The target was the magnetosome protein MamR from Magnetospirillum gryphiswaldense.

Target sequence: MIWTAVIKGSALMTFVQGAMALVDKVFGEEILPHRIYSSGEAAQLLGMERLQVLEMVRAGTIKAKKVGDNYRILGSNLVEYMNR

Starting minibinder sequence: SERARITRKLRAAERRFARLDRQFIAAVAEHRRLVAQDRAIPDASTSRGDLRRIRSLLRQLKRVKRRILRLGAQAKATAARILGYEAQLAAL

This is the structural model for those sequences.
């Protein structure tokens, strides 16, 4: 991180605000329809436990594809679940 | 002197900002490690140990996210203090 570079206070404020906006983007609650999510990521986005998401995936309530030992959940399927 | 007093406060704020930056970087790295640990647990696992680990990871992820946001807010406040001390020095 480049916050350790000493800059004038106004430039430092602009930099910190930009870094916090980037953090919000990474931790945001926005579901990207074309992105593939893990069960853990889906749980965080839906405000659910990971086990609850897996129960719904196995039941077909949340559409997903099993690849090996893990499910891959398309973002549009998460949006479809939330709109049901 | 007034100038010397304000300069000492400015330098202290600058040191605090550097410390917050290091803590922020470490917290982001911790968040990434926890995500990797969560992804390493197979969806097919029925192990009670794995289920307990999944729940623990969820709690830890929430705590680290809050810590990252708090460190960012503290860094912003510290940057505002630095700006204020610079303005006070310019007014002398």
């Amino acid at each position: 991180m480049i916050w350790t570079a000493v800059i004038k206070g106004s430039a430092l404020m602009t930099f910190v605000q930009g870094a916090m906006a980037l953090v919000d983007k990474v931790f945001g609650e926005e579901i990207l329809p074309h992105r593939i999510y893990s069960s853990g990521e889906a749980a965080q986005l839906l405000g659910m436990e990971r086990l609850q998401v897996l129960e719904m995936v196995r039941a077909g309530t949340i559409k997903a594809k099993k690849v090996g030992d893990n499910y891959r959940i398309l973002g549009s399927n998460l949006v479809e679940y939330m709109n049901r | 002197s007034e100038r010397a007093r304000i300069t000492r406060k400015l330098r202290a704020a600058e040191r605090r900002f550097a410390r917050l930056d290091r803590q922020f970087i470490a917290a982001v790295a911790e968040h990434r490690r926890l995500v990797a640990q969560d992804r390493a647990i197979p969806d097919a696992s029925t192990s009670r140990g794995d289920l307990r680990r999944i729940r623990s990871l969820l709690r830890q992820l929430k705590r680290v996210k809050r810590r990252i946001l708090r460190l960012g807010a503290q860094a912003k406040a510290t940057a505002a203090r630095i700006l204020g001390y610079e303005a006070q020095l310019a007014a002398l």

Every structure and every verdict on binding here came from computation, not measurement.

The first variant, A44E, altered a binder loop residue that made a backbone-to-backbone hydrogen bond with target Asp69. Predicted affinity was essentially unchanged, and the starting design remained the parent. Glu44 formed salt bridges with target Arg58 and Lys66 and rested against Asp69, but lost the backbone bond. The exchange may have been roughly even.

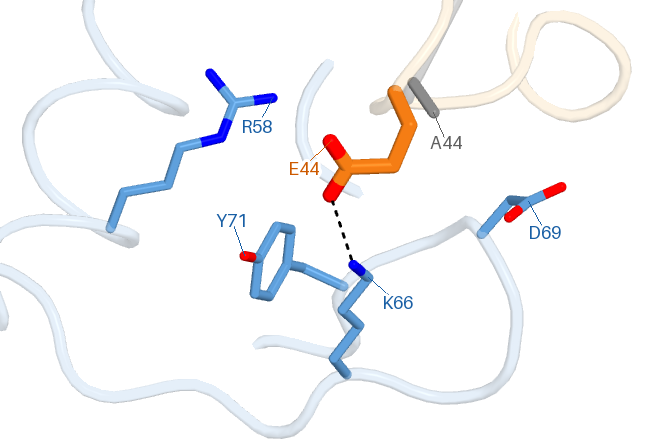
A44E is shown with the old side chain in gray, the new one in orange, and target Arg58, Lys66, Asp69 and Tyr71 in blue. Each close-up shows one of several predicted models, with close polar atoms joined by dashes; the discussion ignores those that don't recur across predictions.

K76W replaced a lysine on the binder's second helix that lay against target Met13 and Val16. The modelled interface neither improved nor deteriorated, and the parent was kept. Trp76 retained only Val16, and the binder shifted, reaching target Thr4 while its first-helix aromatic residues lost contacts with target Val16, Val23 and Phe27.

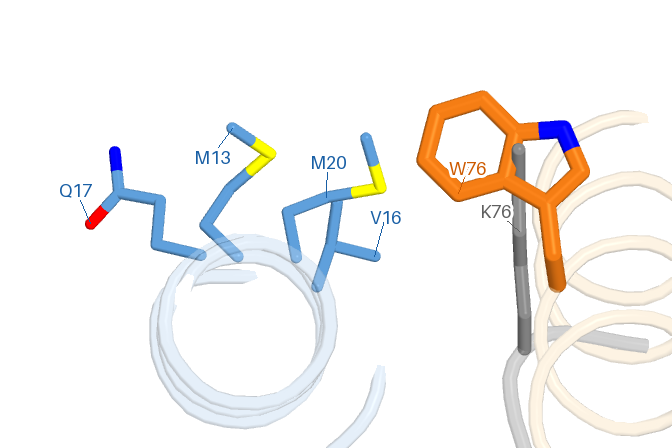
K76W is drawn beside target Met13, Val16, Gln17 and Met20.

L83S+E86Q changed the far end of that helix, where Leu83 touched target Gly9 and Ser10, and Glu86 hydrogen-bonded to the Gly9 backbone. Predicted affinity fell, and the pair was dropped. No reliable binding arrangement emerged, so neither the cause nor the share of each replacement could be established.

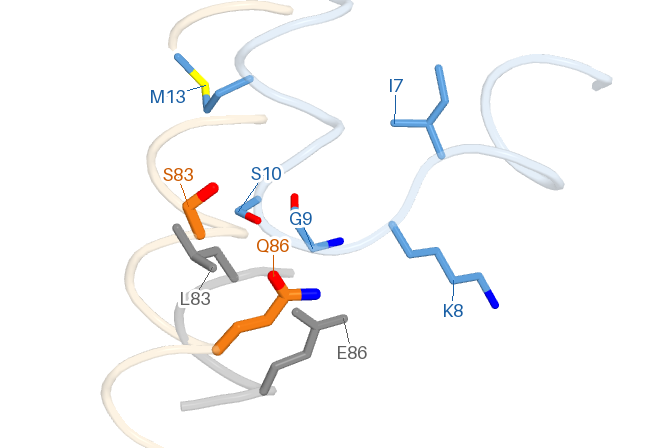
L83S+E86Q appears with target Ile7, Lys8, Gly9, Ser10 and Met13.

A79F enlarged a second-helix alanine that sat against target Leu12 and Met13. The result was a predicted loss, and alanine stayed. The variant could not be placed on the target with confidence; a phenyl ring may have been too large for a space that suited a methyl group.

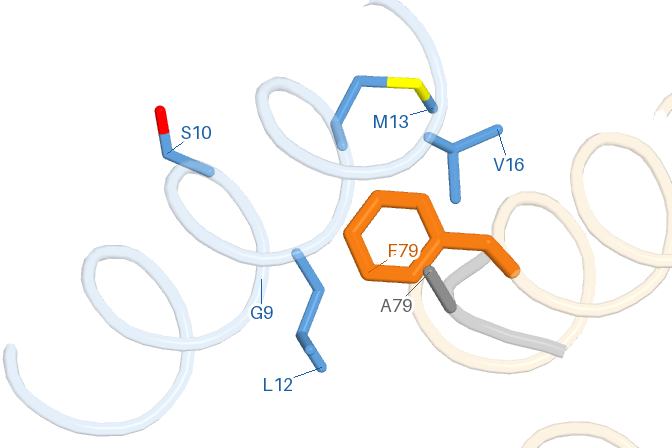
A79F is shown near target Gly9, Ser10, Leu12, Met13 and Val16.

F17Y+K65R involved both binder helices: Phe17 on the first contacted target Leu12 and Val16, and Lys65 on the second contacted target Phe27. Predicted affinity held steady, leaving the parent in place. Tyr17 exchanged Leu12 for target Trp3, while Arg65 hydrogen-bonded to the target backbone at Phe27 and Gly28 and touched Gln44. Packing lost elsewhere may have offset these additions.

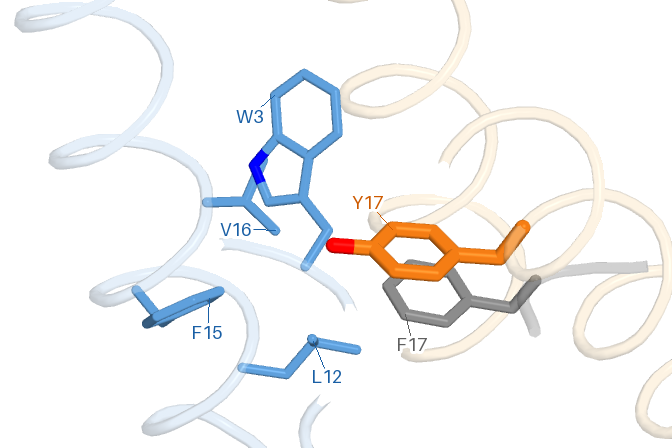
F17Y is drawn among target Trp3, Leu12, Phe15 and Val16.

In I54M+G72L, both on the second helix, the original isoleucine lay against target Arg50, and the glycine only grazed target Val16 and Met20. Predicted affinity rose sharply, and this variant became the parent. Met54 kept the Arg50 contact, while Leu72 settled against target Ala19, Met20 and Val23. The binder's first helix also gained contacts with target Phe15 and Ala19. Leucine plausibly covered a hydrophobic surface that glycine had left open, and it favors a helix more than glycine does, although neither replacement was tested alone.

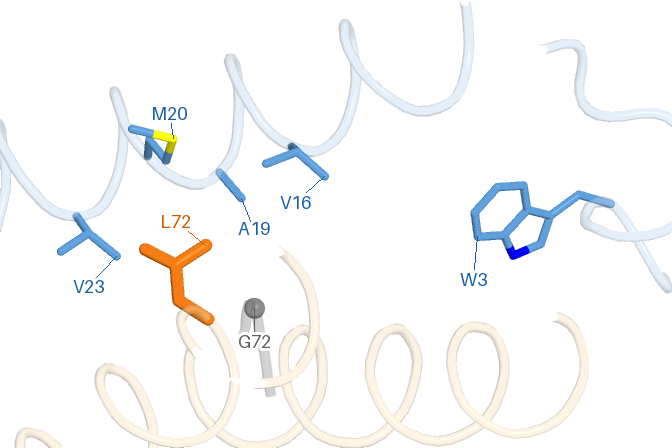
G72L is shown with target Trp3, Val16, Ala19, Met20 and Val23.

R55K+L83I made conservative replacements at binder Arg55, which brushed target Glu49 and Leu51, and binder Leu83, now against target Gly9 and Met13. There was no appreciable predicted change, and neither was retained. Lys55 stayed at the fringe near Glu49, while Ile83 kept the leucine's partners and added target Ser10, consistent with similar side chains doing similar work.

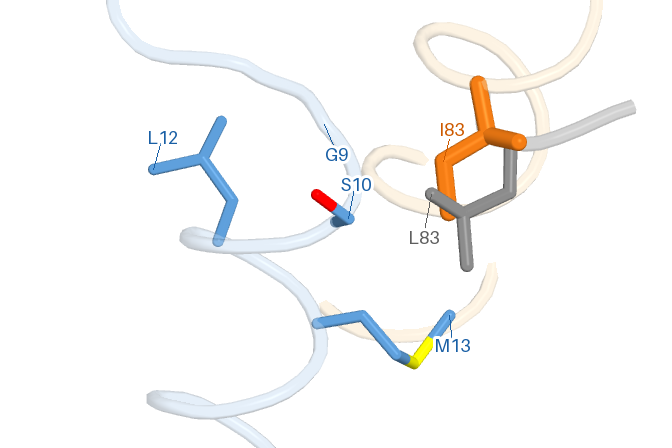
L83I appears beside target Gly9, Ser10, Leu12 and Met13.

L51H+M54I replaced the binder's Leu51, which scarcely reached the target's own Leu51, and restored isoleucine where binder Met54 met target Arg50. The modelled interface improved, and both replacements were carried forward. His51 and Ile54 each lay against target Leu51, with Ile54 also holding Arg50. Better coverage of that leucine was a likely reason, though the credit belonged to the pair.

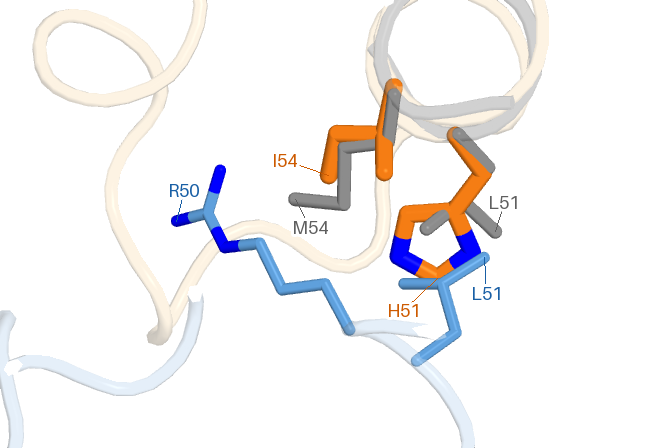
L51H+M54I is drawn with target Arg50 and Leu51.

A44P+I54M changed binder Ala44, which touched target Asp69 and bonded to its backbone, and binder Ile54, which lay on target Arg50 and Leu51. Predicted affinity stayed about level, and the parent stood. The binder moved, bringing Pro44 to target Arg35 and Met54 to target Arg35 and Glu41, while binder Asp38 lost its bonds to Arg50. Proline has no backbone amide hydrogen to donate, which may have encouraged the rearrangement.

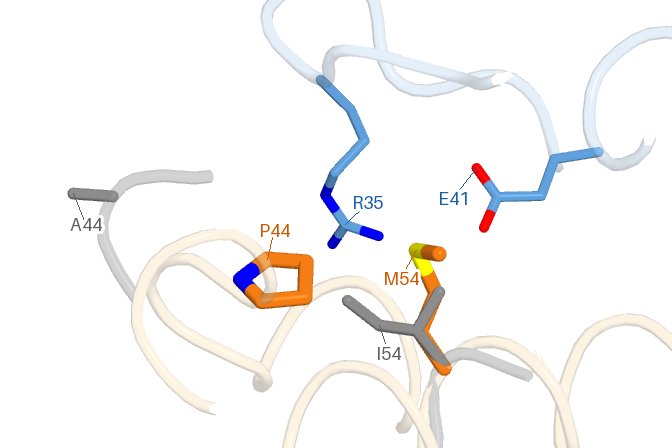
A44P+I54M is shown near target Arg35 and Glu41, with the old binder laid onto the new pose.

I41Y+K65V replaced a binder loop isoleucine, whose backbone hydrogen-bonded to target Arg50, and the lysine lying on target Phe27. A large predicted loss followed, and the variant was set aside. No dependable complex was obtained. Tyrosine might have disturbed the loop, or the short, branched valine might have suited the helix and Phe27 poorly, but the effects could not be separated.

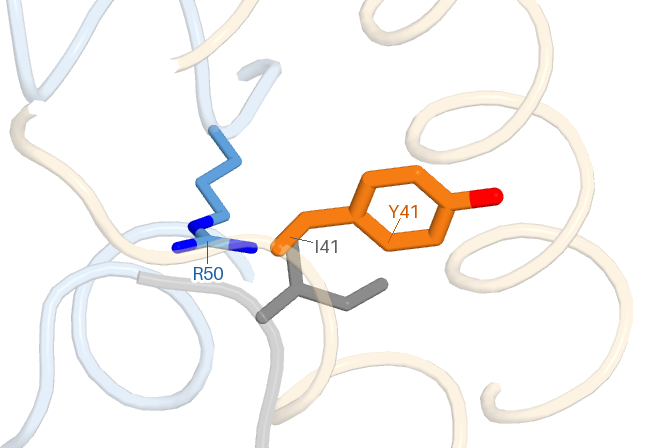
I41Y is drawn next to target Arg50.

L69F altered a second-helix leucine in marginal contact with target Val23 and Phe27. Predicted affinity decreased, so leucine was kept. Phe69 engaged both residues, but the binder's first helix lost contacts with target Phe15 and Ala19. The same losses had accompanied the neutral R55K+L83I, so the contacts did not fully explain the result.

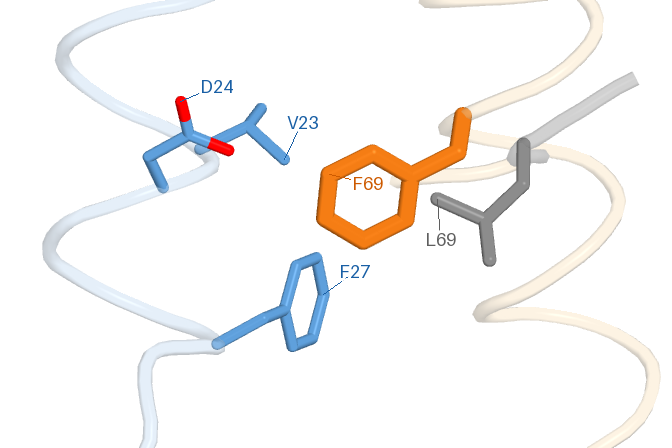
L69F appears with target Val23, Asp24 and Phe27.

L83Q put a polar side chain where the binder's leucine touched target Gly9, Leu12 and Met13. Predicted binding was much the same, and the parent was retained. Gln83 touched only Gly9, suggesting that hydrophobic packing at this position was dispensable.

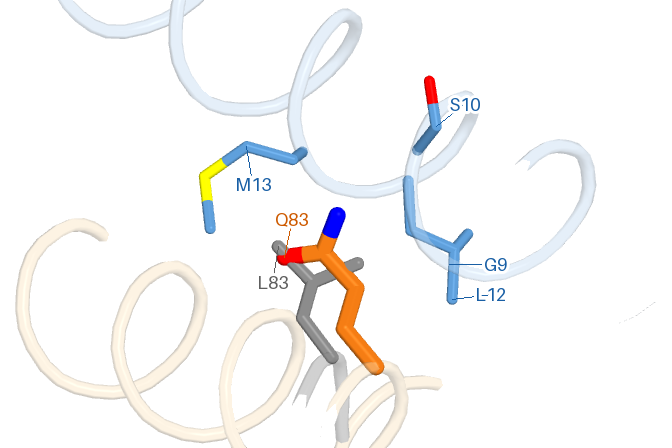
L83Q is shown beside target Gly9, Ser10, Leu12 and Met13.

F24Y+D43K changed binder Phe24, which lay across target Ala19, Leu22 and Val23, together with Asp43 in the binder loop. On the target, Asp43 made a salt bridge with Arg50, a hydrogen bond with Ser39, packing contacts including Leu54, and backbone-mediated bonds with Arg58, Asp69, Asn70 and Tyr71. The modelled interface deteriorated severely, and the pair was discarded. In the displaced binder, Tyr24 only skimmed Ala19, and Lys43 touched just target His34. Reversing the charge beside Arg50 probably broke the polar network, though a hydroxyl brought to a hydrophobic patch may also have contributed.

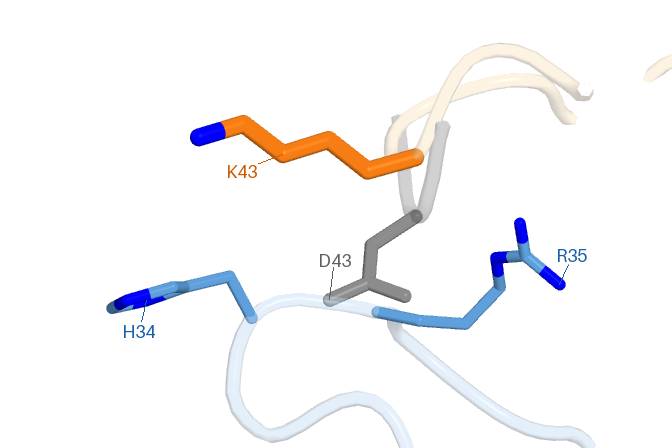
D43K is drawn near target His34 and Arg35, with the old binder laid onto the new pose.

L89I concerned a leucine near the binder's C terminus with no persistent target contact. Predicted affinity hardly moved, and the replacement was not adopted. Ile89 likewise found no lasting partner, as expected for a position outside the interface.

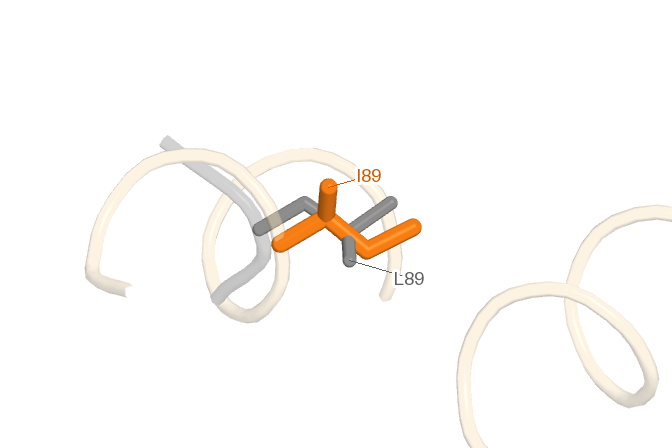
L89I is shown with no target residue close enough to be drawn.

D21I+K65H replaced two binder residues that faced aromatic rings, Asp21 against target Phe15 and Lys65 against target Phe27. Neither a predicted gain nor a loss resulted, and the parent remained. Ile21 and His65 kept the same respective partners, so both sites appeared to tolerate some variety, unless opposing effects cancelled.

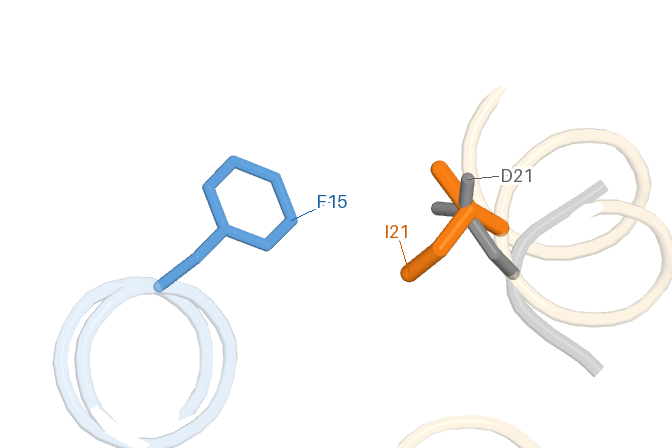
D21I appears beside target Phe15.

D21K reversed the charge of the same first-helix aspartate beside target Phe15. It was predicted to boost binding, and the variant became the parent. Lys21 kept the contact, and binder Phe24 now reached Phe15 as well. Lysine's long hydrocarbon stem and positive tip may have suited the electron-rich ring better than a carboxylate did. Isoleucine had brought no predicted gain here, albeit alongside K65H, so hydrophobicity alone seemed an incomplete explanation.

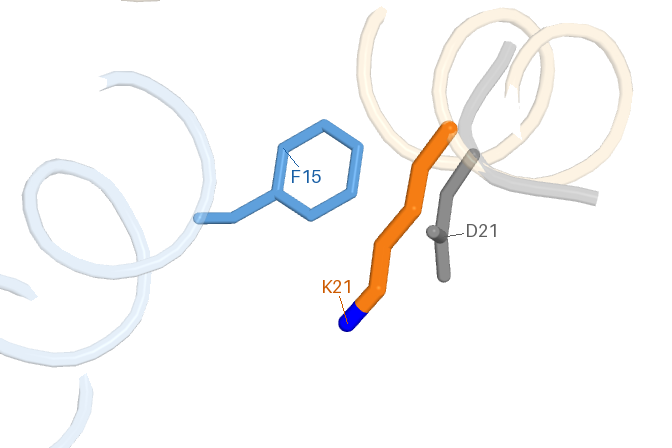
D21K is drawn with target Phe15.

H31L replaced a first-helix histidine resting on target Phe27. It was predicted to diminish binding, and histidine was retained. Leu31 still touched Phe27, and the scattered contact changes elsewhere offered no clear cause. A flat imidazole may have matched the phenyl ring better than a branched aliphatic group.

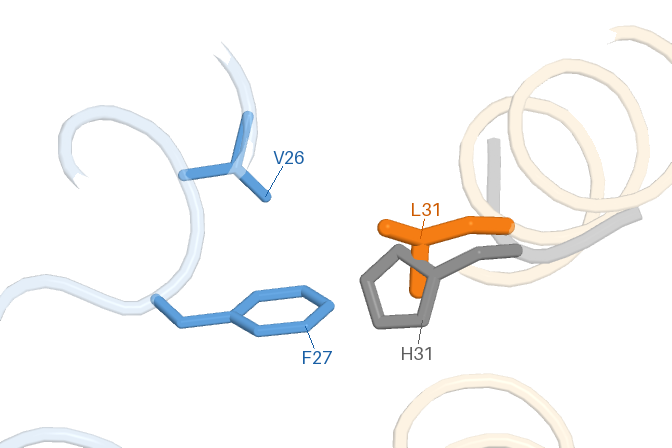
H31L is shown beside target Val26 and Phe27.

The best design overall carried L51H+G72L+D21K, with position 54 back at its original isoleucine. Its interface was modelled with confidence, and its predicted affinity was far above that of the start.

Final sequence: SERARITRKLRAAERRFARLKRQFIAAVAEHRRLVAQDRAIPDASTSRGDHRRIRSLLRQLKRVKRRILRLLAQAKATAARILGYEAQLAAL

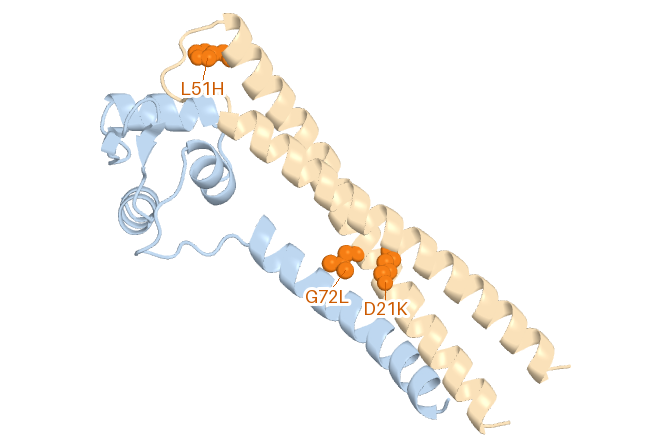
The whole final complex is shown with the target in pale blue, the binder in pale orange, and the side chains that differ from the start as orange spheres.

Taken together, the predictions favored a binder that covered MamR's hydrophobic helical face, from Leu12 to Phe27, and anchored a loop at the polar site around its Arg50. On the hydrophobic face, the favored binder had phenylalanines at 17 and 24, lysine at 21 against target Phe15, histidine at 31 against target Phe27, leucine at 72 over target Ala19, Met20 and Val23, and a small alanine at 79. At the polar site, it offered Asp38 and Asp43 as acidic partners for target Arg50, supported by backbone hydrogen bonds from binder Ile41 and Ala44, while binder His51 and Ile54 covered target Leu51.

The predictions disfavored phenylalanine at binder positions 69 and 79 and leucine at 31. They also disfavored L83S+E86Q and, more strongly, I41Y+K65V and F24Y+D43K, each judged only as a pair. Binder positions 44, 76 and 89 tolerated what was tried, as did 83 with isoleucine or glutamine, but added salt bridges or a larger side chain were no guarantee of a predicted gain.